Mutating a minibinder against a MutT-like domain protein

The target is a MutT-like domain protein from Leifsonia xyli subsp. xyli: MQQIPYVTALITDASGRILLGRHTRDQLWGTIGGALKTEEDPRLGLSREVFEELSIEVEVGRLLNAHCGPLTTTTYESGDVVNVLALVYECSMTDPAAALTLDETEISEANWFTEA

The starting binder has 74 residues: RVKFFRNVMKDAPGPKRFVRRVENLIQEFEDGKVTEDEALEKFYEILFDFEAPILQAPVLIYRFGRVLEEIKAQ

Folding the sequences together gives this model.
């Protein structure tokens, strides 16, 4: 079983909303992220993933959580089983008014969710 | 306290059961029946039982931690 590094963005705005994407594969709401490339810096890799999927630039802030365990094990359709070391970063849009353009192969919908 | 969980999980399998288990866990913490660490461990068990996707789990964990902090601040 391979272990891969994964980065994901918890994108918040000044009013305390969280931007989530509805993932095309399972139609469930989640954060924006992906696997790091070989030798890729986690913060730069996260900026890359967010731009690829939402066409926006984010400021990558503090590391909120790093977790790994049975919950981060997944099985791909190929039958491969991988375990993910997940790094969760707090992020904000560099331009809060920027329009989103979704990569619909990854994200079918994007919306802001209120924490409270 | 569970509105965020309801909204995020509405399209997942068993959303009402998920929300009910989270609500019960929050109540156990508020009642002093579990410590913060025990509550977090139980929340991970809930996520595992519901097979939370890798990209959905981070925001659920984040919000759950914020709920515990809100309760401690009361």

The site consists mostly of strands and their connecting loops. Binder helices 1 and 4 cover a hydrophobic patch around target L10, I18, L20, L64 and F113, with salt bridges to target R22 and E115. The loop before helix 4 lies against target Y6, H23 and T31, while helix 3 meets target P70 and L71.

All structures and binding effects here are computed, and none has been measured. Mutations are always in the binder, and each mutant is compared with its parent, the best design up to that point.

1. F4→V/V8→R is predicted to impair binding severely. In the parent, F4 rests against target I18, F113 and E115, and its helix 1 neighbour V8 also meets target F113. The mutant cannot be placed reliably on the target. Shrinking an aromatic ring and bringing a charge to a hydrophobic patch could each be responsible.

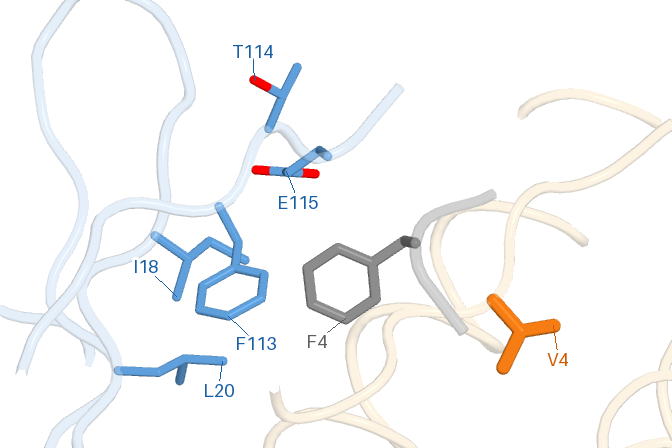
F4→V overlaid on the parent's pose, with the old side chain gray, the new one orange and target I18, L20, F113, T114 and E115 blue. Only one of the repeated predictions is pictured each time, with dashes for its possible hydrogen bonds; the text follows the consensus of the predictions, so the two can differ.

2. A12→S/Y44→F performs about like the parent in silico and is not kept. Loop residue 12 only grazes target L28 as either alanine or serine. On helix 3, phenylalanine lies against target L71 just as tyrosine does, which suggests that the ring makes this contact and the hydroxyl adds little.

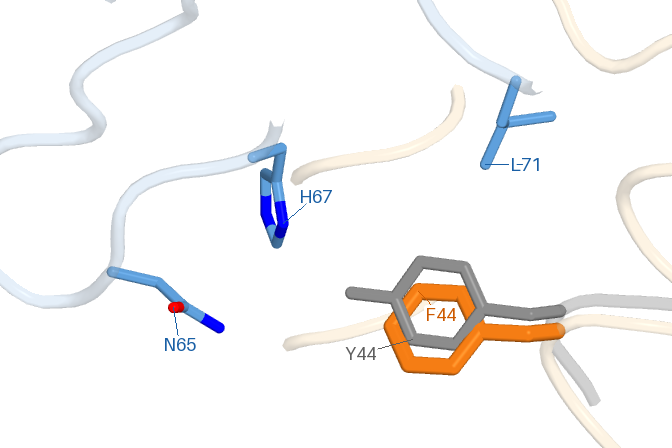
Y44→F beside target N65, H67 and L71.

3. With A52→N/I54→V, predicted binding is essentially unchanged, so the parent stays. Both residues are in the loop before helix 4. Position 52 remains at the fringe of target L71, while the shorter valine at 54 keeps target T72 and V84 but no longer reaches T74. That contact seems dispensable here.

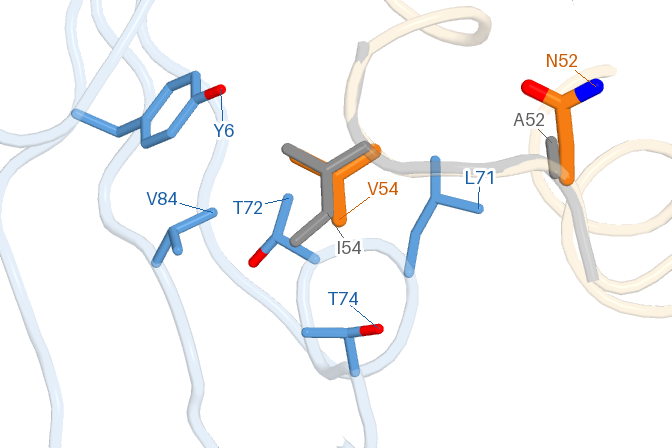
A52→N/I54→V with target Y6, L71, T72, T74 and V84.

4. I54→A/Q56→R is expected to be a much weaker binder. Alanine keeps target T72 but gives up T74 and V84. At the start of helix 4, Q56 lies against target W29 and hydrogen-bonds to its backbone. Arginine preserves those interactions, makes similar ones with target L28 and adds a salt bridge to target D26. Lost hydrophobic packing at 54 may outweigh these gains, though arginine could carry a cost of its own.

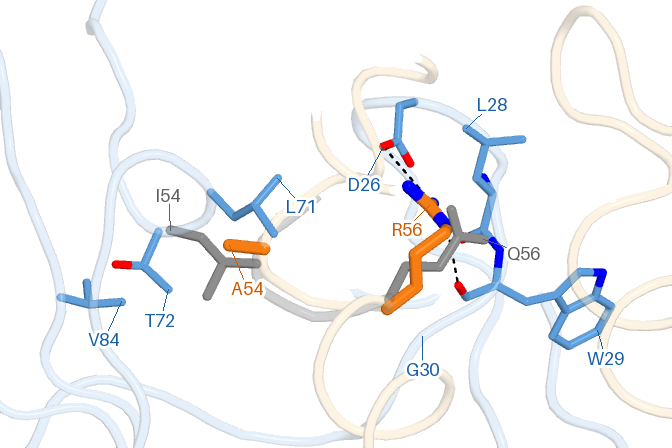
I54→A/Q56→R among target D26, L28, W29, T72 and V84.

5. N7→E makes no appreciable difference to predicted binding and is left behind. This helix 1 residue leans on target F113 both before and after. The contact probably depends more on the side chain's bulk than on its polar tip, which would explain why a charge is tolerated.

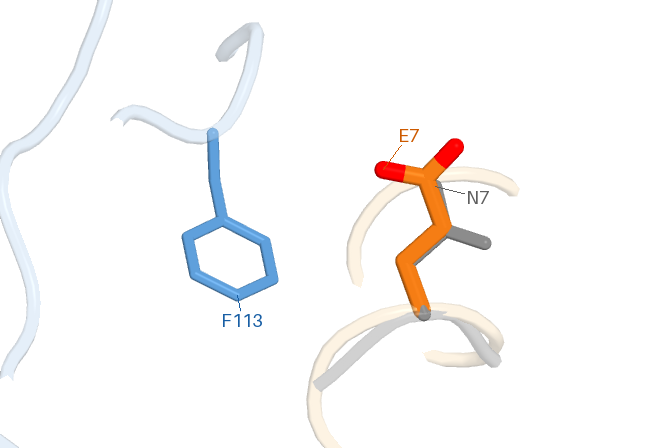
N7→E next to target F113.

6. F48→R comes out level with the parent in silico, and the parent is retained. The helix 3 phenylalanine sits against target P70, whereas arginine only brushes target L71. Binder Q56 also loses its packing against target W29. Neither contact appears essential in this design.

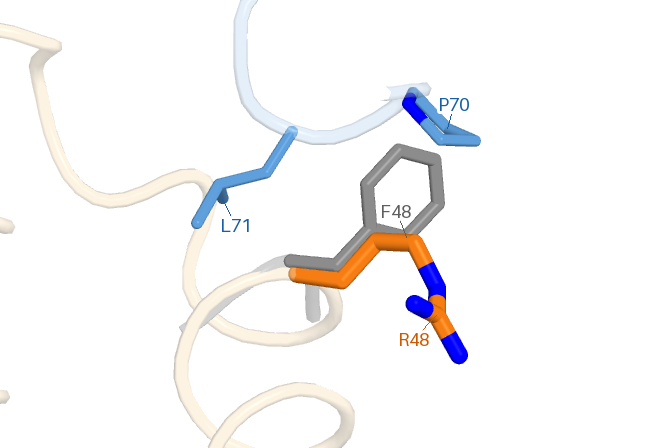
F48→R near target P70 and L71.

7. Y62→N underperforms badly in silico. The tyrosine extends from helix 4 into the patch formed by target L10, I18 and L64, and with asparagine there is no dependable bound structure. A short polar amide presumably cannot cover these aliphatic side chains as a ring does. Since it is the only mutation, the loss can be assigned to position 62.

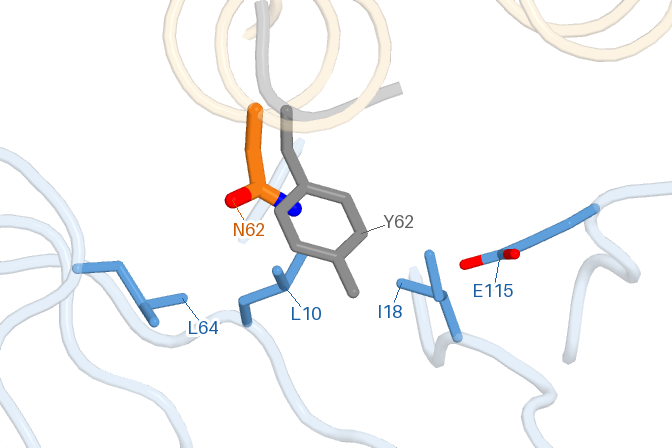
Y62→N with target L10, I18, L64 and E115.

8. F50→H/Q56→M is predicted to improve binding and becomes the parent. Methionine trades glutamine's hydrogen bond to the target W29 backbone for packing against both L28 and W29, a plausible fit for a flexible nonpolar chain. Position 50, on helix 3, has no persistent target contact in either form, but it could act through the binder's fold. The gain therefore belongs to the pair.

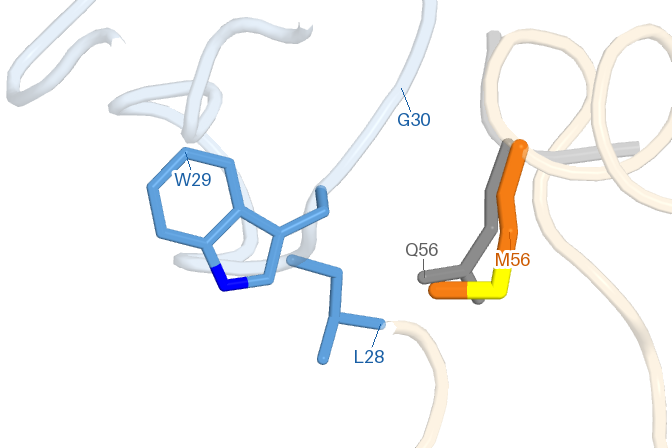
Q56→M alongside target L28, W29 and G30.

9. D11→N is expected to give a weaker binder. The aspartate, in the loop after helix 1, forms a salt bridge with target R22. Asparagine is similar in size but neutral, and it merely skims target R22, Q27, L28 and W29. Binder F4 also slips off target E115. The missing negative charge is the likeliest cause.

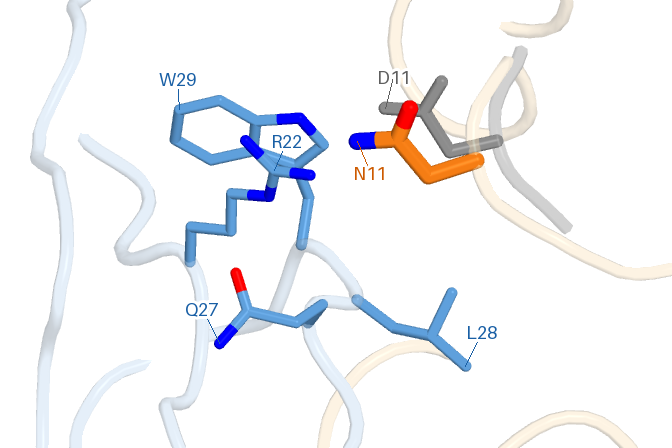
D11→N facing target R22, Q27, L28 and W29.

10. For A12→G/I61→A, the prediction is sharply impaired binding. The local changes look too small to explain it: residue 12 loses a glancing contact with target L28, and residue 61 on helix 4 loses one with target H67. Farther away, binder F4 and V8 both come off target F113, and F4 also leaves target E115. Binder K3, F48 and M56 pick up target A116, L71 and G30, respectively. A more flexible loop or poorer support from helix 4 may be shifting helix 1.

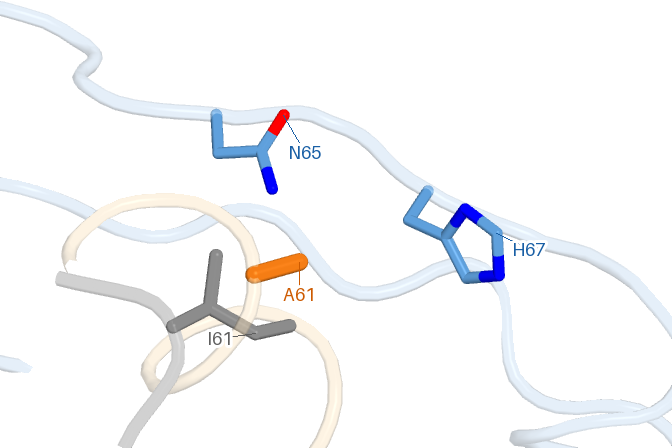
I61→A near target N65 and H67.

11. L55→M/M56→Q is expected to bind about as well as the parent and is not adopted. Methionine at loop position 55 keeps leucine's contacts with target Y6 and H23 and its main-chain hydrogen bonds to target T31, and also reaches target G33. Glutamine at 56 recovers the hydrogen bond to target W29 while letting go of L28. The two mutations could be individually neutral, or they could offset each other.

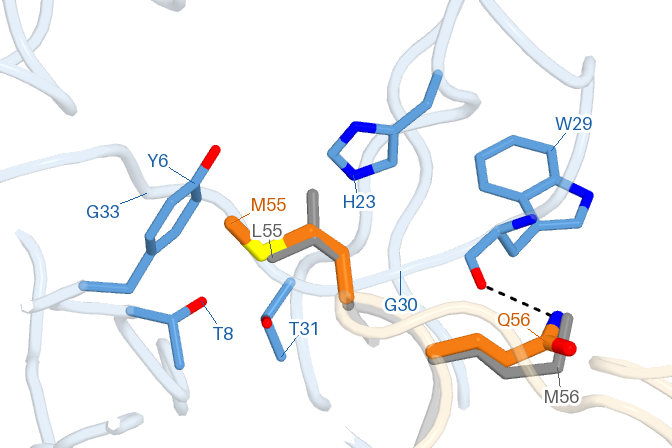
L55→M/M56→Q with target Y6, H23, W29, T31 and G33.

12. F4→Y/L55→M underperforms the parent by a wide margin in silico. It adds a hydroxyl to the ring that meets target I18, F113 and E115, and lengthens the side chain beside target Y6 and H23. No trustworthy binding geometry emerges, so there are no new contacts to show which change does the damage.

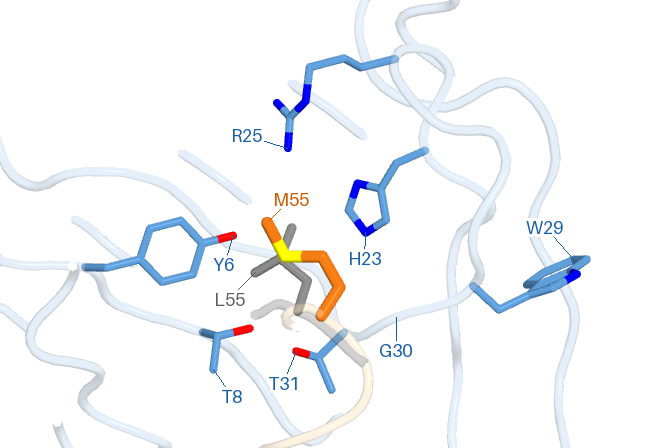
L55→M among target Y6, T8, H23, W29 and T31.

13. Y44→S/L55→Q is predicted to impair binding greatly. In this parent, Y44 has only marginal contact with target N65 and H67, while L55 nestles against target Y6 and H23. The mutant's placement is uncertain. A polar amide may be costly to bury at 55, and removing the ring at 44 may unsettle helix 3, but the effects cannot be separated.

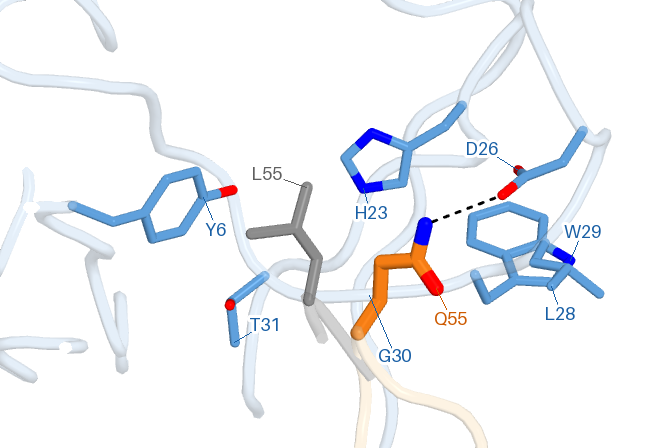
L55→Q with target Y6, H23, D26 and T31.

14. L55→M alone leaves predicted binding about where it was, and the parent stands. Methionine retains target Y6, H23 and the hydrogen bonds to T31, and it adds target I32 and G33 without evident benefit. Mutant 11 differs from this one only in having Q56 and fares similarly, so M56 by itself may not explain the gain in mutant 8.

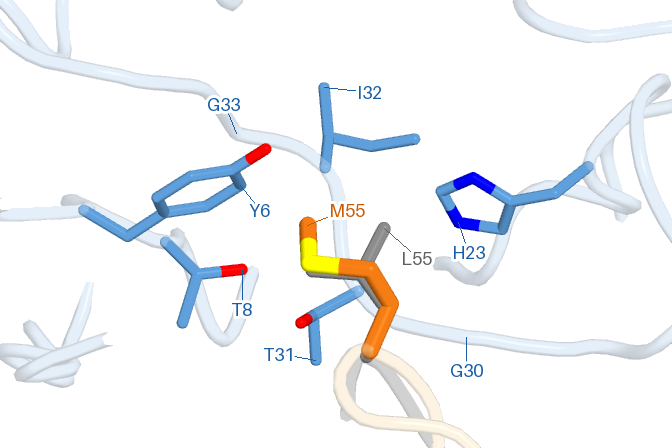
L55→M beside target Y6, H23, T31, I32 and G33.

15. F4→Y alone is expected to make a far weaker binder. Phenylalanine's fit against target I18, F113 and E115 gives way to a complex with no reliable arrangement. The added hydroxyl may clash, or be buried without a hydrogen-bonding partner. With L55→M neutral on its own, this mutation is enough to account for mutant 12.

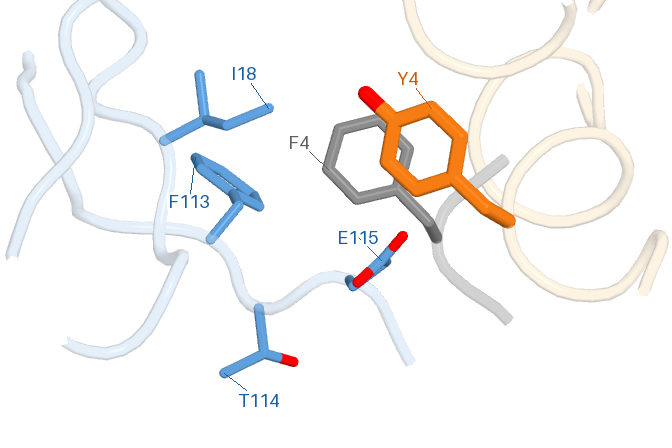
F4→Y with target I18, F113, T114 and E115.

16. L55→Y outperforms the parent in silico and is carried forward. Tyrosine keeps target H23 and the main-chain hydrogen bonds to T31, lies against target D26 and G30, and hydrogen-bonds to D26. It leaves target Y6, which binder I54 takes over, while binder M56 loses target W29. A ring with a polar tip seems to suit this partly polar spot, offering packing plus a hydrogen bond that leucine and methionine do not make.

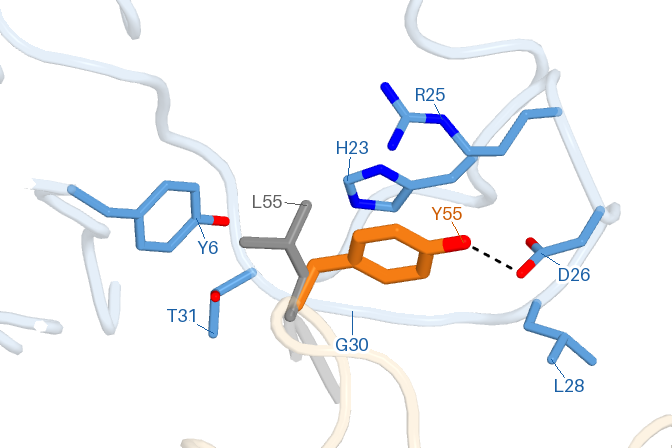
L55→Y among target Y6, H23, D26, G30 and T31.

17. L40→R/A52→V is expected to be a stronger binder and takes over as parent. Residue 40 on helix 3 has no lasting contact with the target before or after, and valine at 52, like alanine, only grazes target L71. The visible change is that binder I54 gains target T74. The contacts do not really explain the result, though a β-branched valine might stiffen the loop.

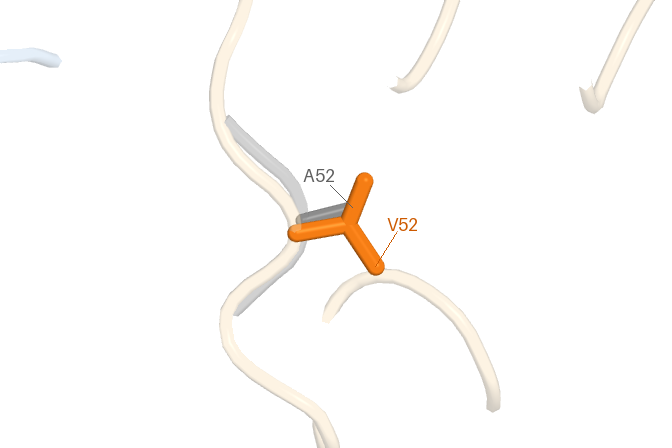
A52→V, with no target residue near enough to be drawn.

18. I54→L has little effect on predicted binding, so isoleucine stays. Both isomers touch target Y6, T72, T74 and V84. Together with the valine in mutant 3, this suggests that the position accepts branched hydrophobic side chains without much regard for their exact shape.

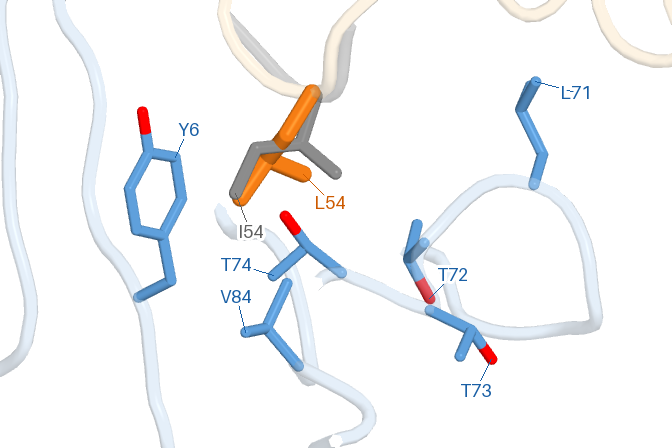
I54→L against target Y6, T72, T74 and V84.

19. F48→R/P58→A roughly matches the parent in silico and is not retained. This time arginine keeps the contact with target P70. On helix 4, proline fits against target T8 and V88, whereas alanine only brushes those residues and T31, and binder I54 loses target T74. The interface apparently tolerates looser packing here.

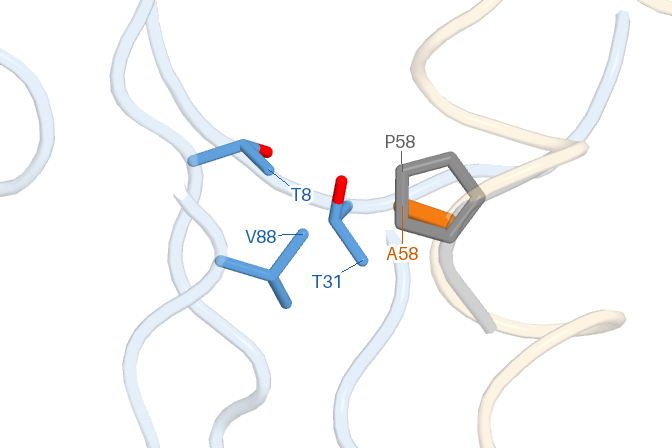
P58→A near target T8, T31 and V88.

The best design overall is mutant 17, which carries L40→R/F50→H/A52→V/L55→Y/Q56→M relative to the start. It is expected to be a much stronger binder than the starting design, and its interface is modelled with confidence.

Its sequence is: RVKFFRNVMKDAPGPKRFVRRVENLIQEFEDGKVTEDEAREKFYEILFDHEVPIYMAPVLIYRFGRVLEEIKAQ

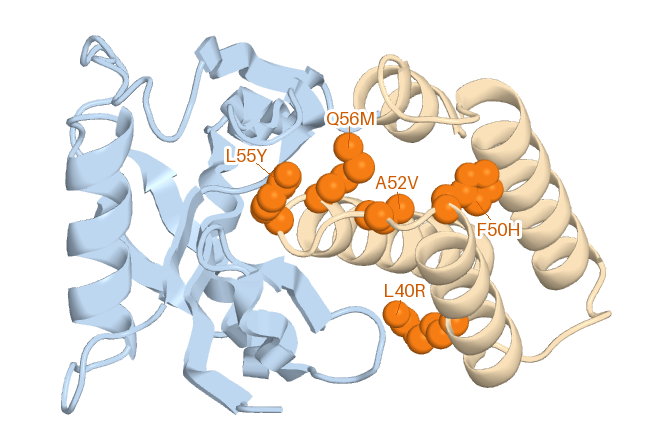
The whole final complex, with the target pale blue, the binder pale orange and the side chains that differ from the start as orange spheres.

For this target, the predictions favor aromatic cover of the hydrophobic strands: binder F4 against target I18 and F113, and binder Y62 against target L10, I18 and L64. They also favor a negative charge at binder position 11, opposite target R22. In the loop before helix 4, the preferred arrangement is a branched hydrophobic residue at 54, reaching target T72 and V84, and tyrosine at 55, with its side chain bonded to target D26 and its backbone to target T31. Binder V59, on target I18 and L20, and the salt bridges from binder R63 and R66 to target E115 are present in both the starting and final designs, but their importance is untested.

Methionine or glutamine serves at binder position 56, and positions 7, 48 and 58 tolerate the replacements tried. Binder R40, H50 and V52 come from favorable pairs and have no established individual roles. The predictions argue against even an added hydroxyl at 4, a small polar residue at 62 and neutralizing 11. The combinations F4→V/V8→R, I54→A/Q56→R, A12→G/I61→A and Y44→S/L55→Q are also best avoided, as each removes nonpolar bulk and is predicted to weaken binding greatly.